# Tuning a nanobody against a BrnT family toxin

The target is a BrnT family toxin: MEYEWDEAKRLSNIEKHRVDLLDALLMFESWVFTELDDRFDYGEARFRSTGMVDGVCYVLIHAERDGRKRLISAWRGGRRDQRKYQAGYARRDQSDER

The starting nanobody, numbered sequentially like the target: QVQLQESGGGLVQAGGSLTLSCAVSGLISKIKAMGWFRQAPGKEREFVAAIMLIVDFPYYTDSVKGRFTISRDNAKNTVFLQMNSLKPEDTAVYYCAAAKKPRGRGIGLADLYDYWGQGTQVTVSS

Predicted starting complex, target first:
């Protein structure tokens, strides 16, 4: 997986959210819950991934193009984010229910 | 299962330069970070520099920023530490280390590193 980011945005994300995009990207080393981020017309597809890194929950906004994942913003997930992740994790790779 | 071999240490005058190399062999596909630590006589081992291999992103302790550069040769499984503007306080045994599970915030913590080299002496004379 190839990653890219804007360095100025990485630094501003640390200032604003106290989260480094490079720490948050480590969520992709494990299972992540991903959904489309369609709050606005960004002119590109954007995704919201929720994942865990060493017991810390992160939310990461990213775009994907040409096999690259562009990191846009990240913050620590709250209780709702953690519950969403846990529910999705419990249902990962489930067969049809009877 | 991962072996690390440092080279490039030696004696240099203050203001001089050295390049340290760390050759990595074994099951290298599991290594996610490489770091350099140093230990001066009578002092605790301290963080110098590290590189997060998934994105080739460098981290430095404050005292070496602007003087030292960590880099990697992707083809040769080798990590380098270019040391410029050396000072007598840089005198130490330098250790290469590798980690299976790096963290950006924790990349400077020695306890996160699973494999260590034997060390190479760097001596900076005044």

All structures and changes in binding described here come from computation, not measurement.

## Mutant 1

The nanobody takes Met52 to Phe, Pro102 to Gln, Gly104 to Asp and Arg105 to Thr, a set predicted to be strongly deleterious. In the starting design, our baseline, Met52 rests against target Leu22 and Leu26, while the backbones of Gly104 and Arg105 hydrogen-bond to target Asp23. The mutant cannot be placed reliably. Asp104 may be repelled by Asp23, but no single cause can be isolated.

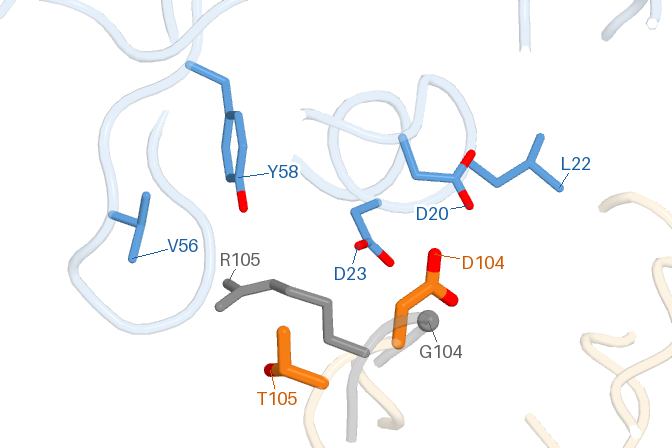
Arg105 to Thr and Gly104 to Asp overlaid on the baseline pose, with old side chains gray, new ones orange, and target residues, including Asp20 and Asp23, blue. These views use one predicted model apiece and draw its polar contacts as dashes; the text follows the consensus of the predictions, so the two can differ.

## Mutant 2

Phe57 to Tyr with Pro102 to Ala is predicted to be neutral, so the baseline stays. Tyr57 keeps the ring's contacts with target Trp5, Arg10 and Leu22 and adds hydrogen bonds to Glu7 and Arg10. Ala102, like the proline, only grazes target Leu26, and the nanobody's Met52 loses touch with that leucine. The new hydrogen bonds may merely replace ones made with water.

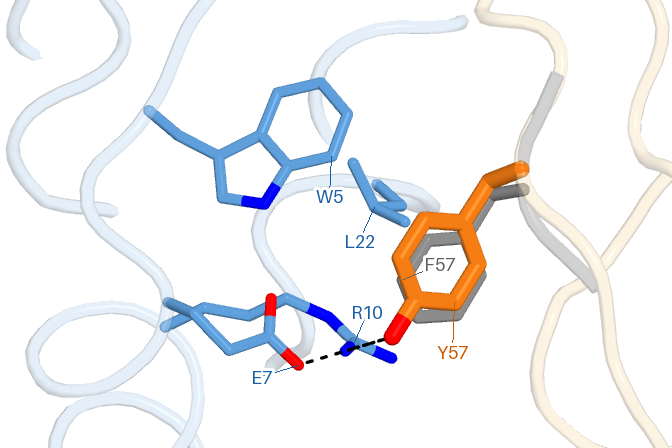
Phe57 to Tyr beside target Trp5, Glu7, Arg10 and Leu22.

## Mutant 3

Combining Lys32 to Arg, Val55 to Leu, Phe57 to His and Pro102 to Lys is strongly disfavored by the calculation. Lys32 originally forms a salt bridge with target Glu29, and Val55 nestles against target Tyr3 and Trp5. No trustworthy complex emerges. Leucine could crowd those rings, and histidine offers less nonpolar surface than phenylalanine.

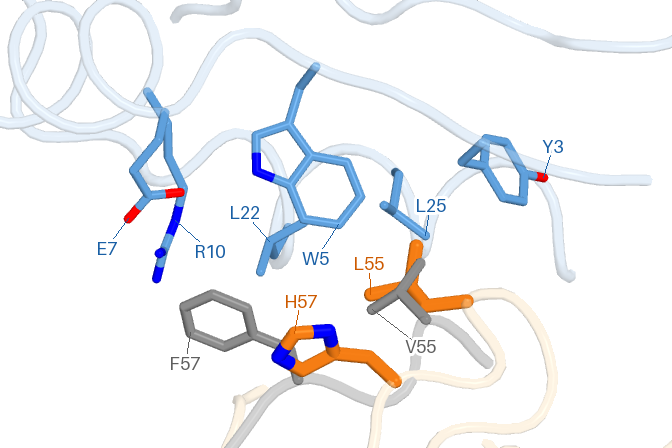
Val55 to Leu and Phe57 to His near target Tyr3, Trp5 and Arg10.

## Mutant 4

Here the mutations are Met52 to Tyr, Ile54 to Tyr, Gly104 to Arg and Arg105 to Met. Their combined effect is predicted to be severely deleterious. The baseline's Ile54 lies against target Tyr3, Leu25 and Glu29, near the leucines that Met52 covers. Two tyrosines may be too bulky for this patch, although the mutant's position is too uncertain to tell.

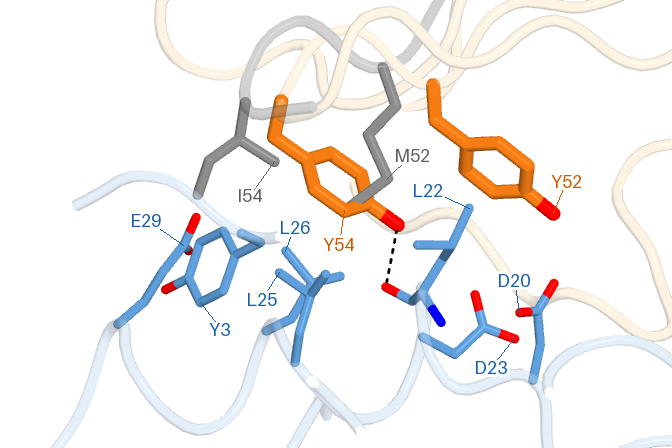
Ile54 to Tyr and Met52 to Tyr facing target Tyr3, Leu22, Leu25 and Leu26.

## Mutant 5

Met52 to Phe, Ile54 to Leu, Phe57 to Trp and Arg103 to His are together heavily disfavored by the calculation, which finds no dependable binding mode. The first three reshape the nanobody's hydrophobic CDR2 loop, and the last removes the arginine that pairs with target Asp54. Staying hydrophobic is evidently no guarantee, perhaps because shape matters too.

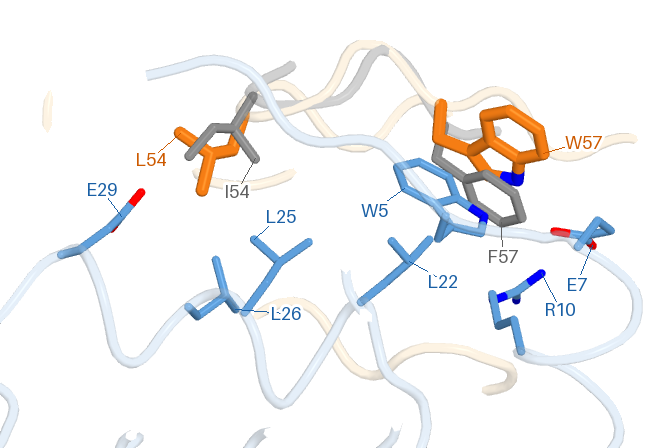
Ile54 to Leu and Phe57 to Trp near target Trp5, Arg10, Leu22 and Leu25.

## Mutant 6

On its own, Val55 to Met is predicted to be strongly deleterious. The valine fits against target Tyr3 and Trp5, whereas methionine leaves the whole complex uncertain. This time the effect belongs to one position. A short, branched side chain probably suits these rings better than a long, flexible one.

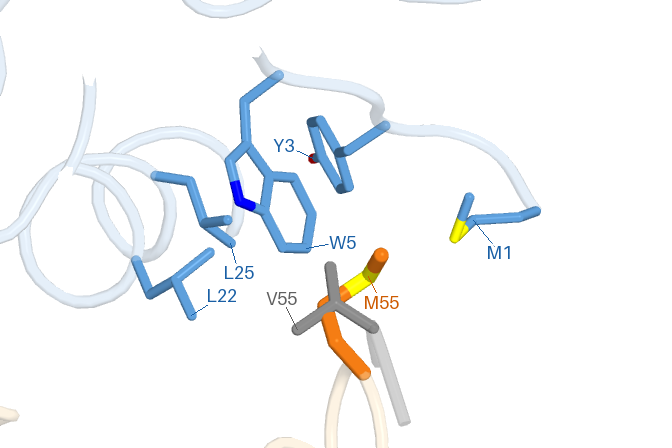
Val55 to Met beside target Tyr3 and Trp5.

## Mutant 7

The nanobody's CDR3 loop receives Pro102 to Ala, Arg103 to Ile, Gly104 to Leu and Arg105 to Met. The set is sharply disfavored by the calculation and yields no credible pose. This stretch had engaged target Asp54 through a salt bridge and Asp23 through its backbone. A nonpolar run with both positive charges removed plausibly suits that acidic surface poorly.

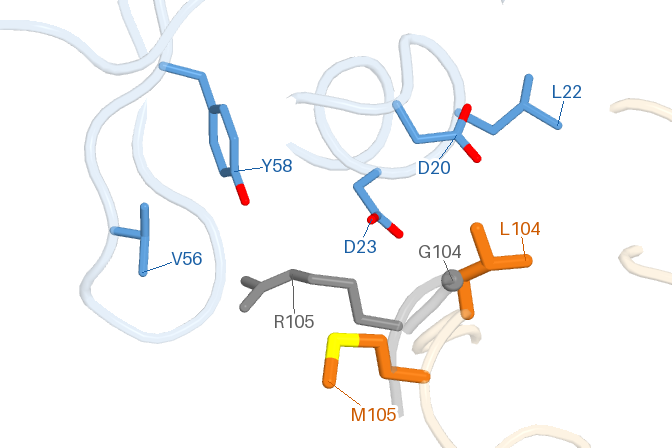
Arg105 to Met and Gly104 to Leu near target Asp20, Asp23 and Tyr58.

## Mutant 8

Lys101 to Arg, Pro102 to Ala, Gly104 to Ser and Gly106 to Ile are together predicted to be beneficial, and all carry forward into a new baseline. Ser104 keeps the backbone hydrogen bond to target Asp23 and adds bonds to Asp20 and Asp23, as a small hydroxyl group is well suited to do. Arg101 reaches target Asp54, where the lysine had no lasting partner. Ala102 only brushes the target, and Ile106 makes no consistent contact.

Elsewhere, the nanobody's Ile54 takes over target Leu26 from Met52, and Arg105 loses its backbone bond. Ser104 and Arg101 are plausible contributors, but neither is tested alone.

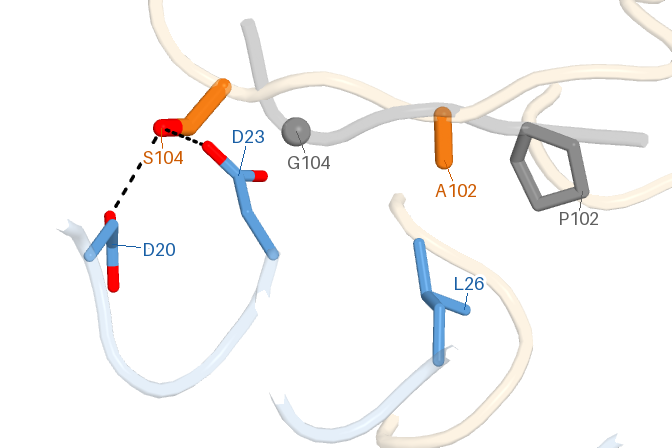
Gly104 to Ser and Pro102 to Ala beside target Asp20, Asp23 and Leu26.

## Mutant 9

Arg103 to Leu is predicted to be neutral and is not kept. In this baseline's model, Arg103 only skims the target around Asp23 and Asp54. Leucine settles against Asp54, and the nanobody's Arg101 trades its packing there for a salt bridge. Meanwhile, the Ser104 side chain lets go of target Asp23, and Ile54 leaves target Leu26. The gains and losses may cancel.

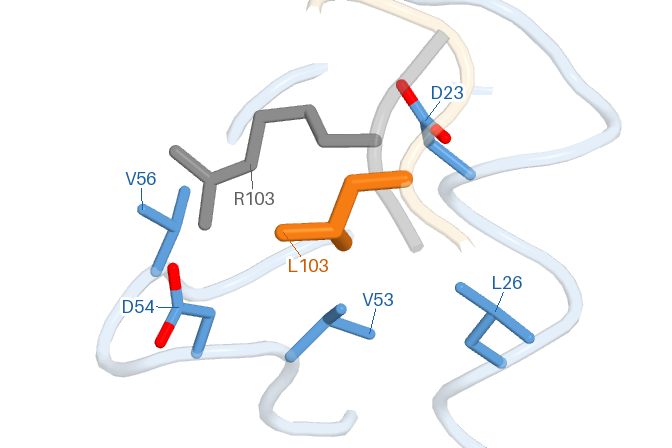
Arg103 to Leu near target Asp23, Val53, Asp54 and Val56.

## Mutant 10

The set Met52 to Ile, Ile54 to Arg, Ala102 to Lys and Ser104 to Arg is predicted to be highly deleterious. No convincing complex remains. Arginine at 54 would bring a charge to the largely nonpolar patch of target Tyr3, Leu25 and Leu26, which nearby Glu29 may not offset. Position 104 also gives up the hydroxyl that reached target Asp20 and Asp23.

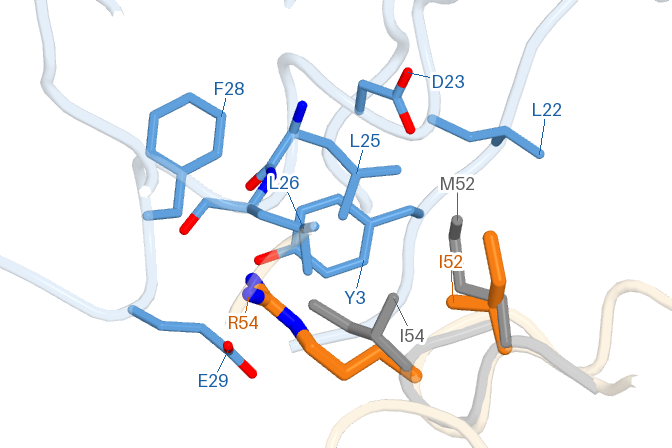
Ile54 to Arg and Met52 to Ile overlaid on the baseline pose, near target Tyr3, Leu22, Leu26 and Glu29.

## Mutant 11

Met52 to Leu is favored by the calculation and joins the baseline. Leucine lies against target Leu22 just as methionine did, and the nanobody's Arg101 gains a salt bridge to target Asp54. The local contacts hardly explain the gain, though a less flexible side chain may fit the target's helix at lower entropic cost.

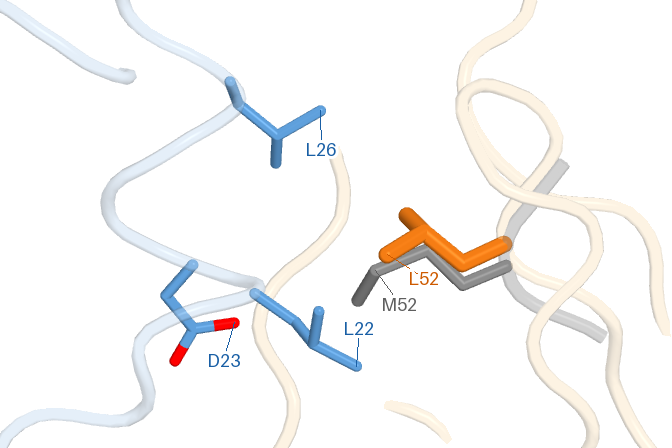
Met52 to Leu beside target Leu22, Asp23 and Leu26.

## Mutant 12

Pairing Arg103 to Asn with Asp114 to Asn is predicted to be beneficial, and both enter the baseline. Arg103, which bridges to target Asp54 again in the preceding baseline, gives way to an asparagine that only grazes target Asp23 and Tyr58. Position 114 has no persistent target contact either way, and the nanobody's Ser104 loses its bond to target Asp20. These contacts do not account for the improvement, and neither mutation can claim it alone.

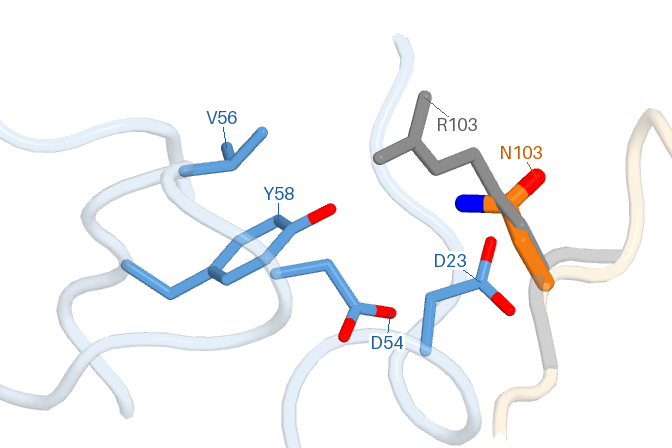
Arg103 to Asn near target Asp23, Asp54 and Tyr58.

## Mutant 13

Next come Phe57 to Trp, Tyr59 to Arg, Arg101 to Leu and Ser104 to Glu. The combination is strongly disfavored by the calculation, leaving the pose unresolved. Leu101 cannot maintain the salt bridge to target Asp54, and Glu104 would bring a negative charge to target Asp23. Tryptophan may also overfill the phenylalanine's site, while Tyr59 had only slight contact with target Leu22 to lose.

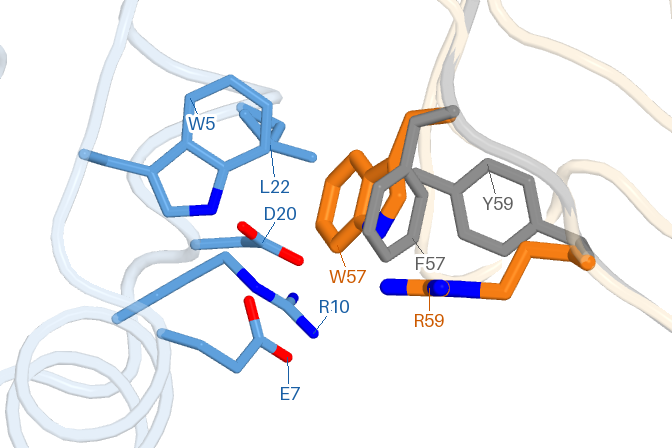
Phe57 to Trp and Tyr59 to Arg overlaid on the baseline pose, near target Trp5, Arg10 and Leu22.

## Mutant 14

Lys32 to Gln plus Ser104 to Met is predicted to be deleterious. Glutamine loses the salt bridge to target Glu29 and makes only glancing contact there and at Leu26. Met104 lies against target Asp20 and Asp23 and keeps the backbone hydrogen bond, but the serine's side-chain bond is gone. Either lost polar interaction could contribute.

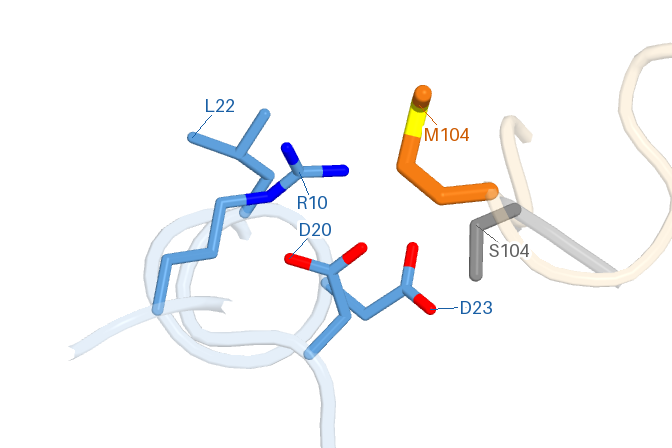
Ser104 to Met beside target Asp20 and Asp23.

## Mutant 15

Together, Leu52 to Pro, Phe57 to Gly, Arg101 to Asn and Asn103 to Arg are predicted to be severely deleterious. The model offers no reliable placement. Proline may distort the backbone where Leu52 now meets target Leu26, and glycine removes the ring that covered target Trp5, Arg10 and Leu22. Restoring Arg103 does not rescue a set that also removes Arg101, the partner of target Asp54.

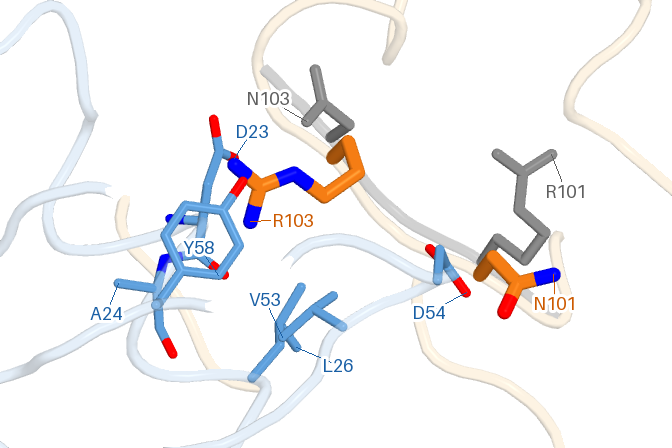
Asn103 to Arg and Arg101 to Asn overlaid on the baseline pose, near target Asp23, Asp54 and Tyr58.

## Mutant 16

Ile54 to Asp with Phe57 to Ala is heavily disfavored by the calculation, and no well-defined complex forms. Aspartate would put a negative charge among target Tyr3, Leu25 and Leu26, close to the like-charged Glu29. Alanine would leave target Trp5 and Leu22 less covered. Both changes probably erode the hydrophobic center of the interface.

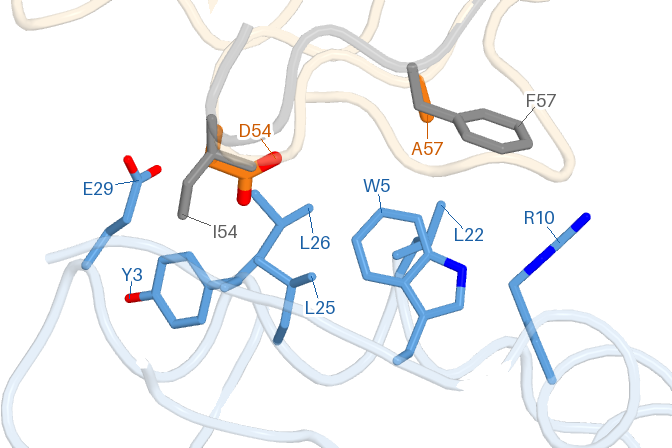
Ile54 to Asp and Phe57 to Ala overlaid on the baseline pose, near target Tyr3, Trp5, Leu25 and Glu29.

## Mutant 17

Lys32 to Thr, Ile54 to Val, Arg101 to Ser and Arg105 to Ser make a set predicted to be strongly deleterious. Thr32 touches target Leu26 but loses the Glu29 salt bridge, and Ser101 scarcely reaches target Asp54. Val54 retains target Tyr3 while losing Leu25, Leu26 and Glu29. Position 105 loses a faint contact with target Arg18. A new hydrogen bond from the nanobody's Asn103 to target Asp23 apparently cannot compensate for the shorter side chains.

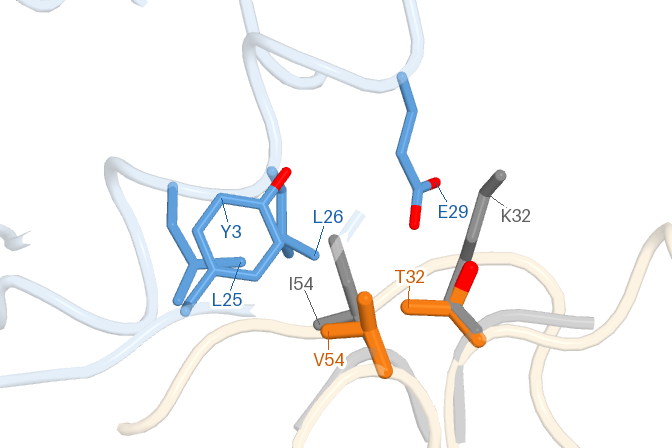
Ile54 to Val and Lys32 to Thr near target Tyr3, Leu25, Leu26 and Glu29.

## What the target wants from a binder

The best design is mutant 12, which is predicted to bind far better than the start and has a confidently modelled interface. It carries Met52 to Leu, Lys101 to Arg, Pro102 to Ala, Arg103 to Asn, Gly104 to Ser, Gly106 to Ile and Asp114 to Asn.

Its sequence is: QVQLQESGGGLVQAGGSLTLSCAVSGLISKIKAMGWFRQAPGKEREFVAAILLIVDFPYYTDSVKGRFTISRDNAKNTVFLQMNSLKPEDTAVYYCAAAKRANSRIIGLADLYNYWGQGTQVTVSS

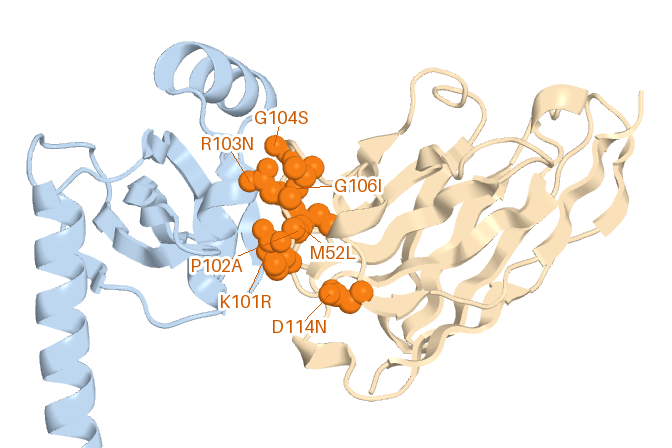
The final complex, with the target pale blue, the nanobody pale orange and side chains that differ from the start as orange spheres.

The predictions favor a closely fitted hydrophobic CDR2. The nanobody's Leu52 meets the target's Leu22 or Leu26, Ile54 spans Tyr3, Leu25, Leu26 and Glu29, and compact Val55 sits against Tyr3 and Trp5. Position 57 suits an aromatic ring against target Trp5, Arg10 and Leu22, with tyrosine apparently as acceptable as phenylalanine.

Around that center, they favor partners for the target's acidic residues: Lys32 for Glu29, Arg101 for Asp54, and a small hydrogen-bond donor, Ser104, for Asp23. Position 103 tolerates uncharged side chains when Arg101 is present.

The clearest thing to avoid is methionine at 55. With less certainty, since these mutations came in groups, the predictions also disfavor large rings at 52 or 54, charges at 54, much smaller or larger residues at 57, acidic or bulky residues at 104, and losing the positive charge at 32 or 101.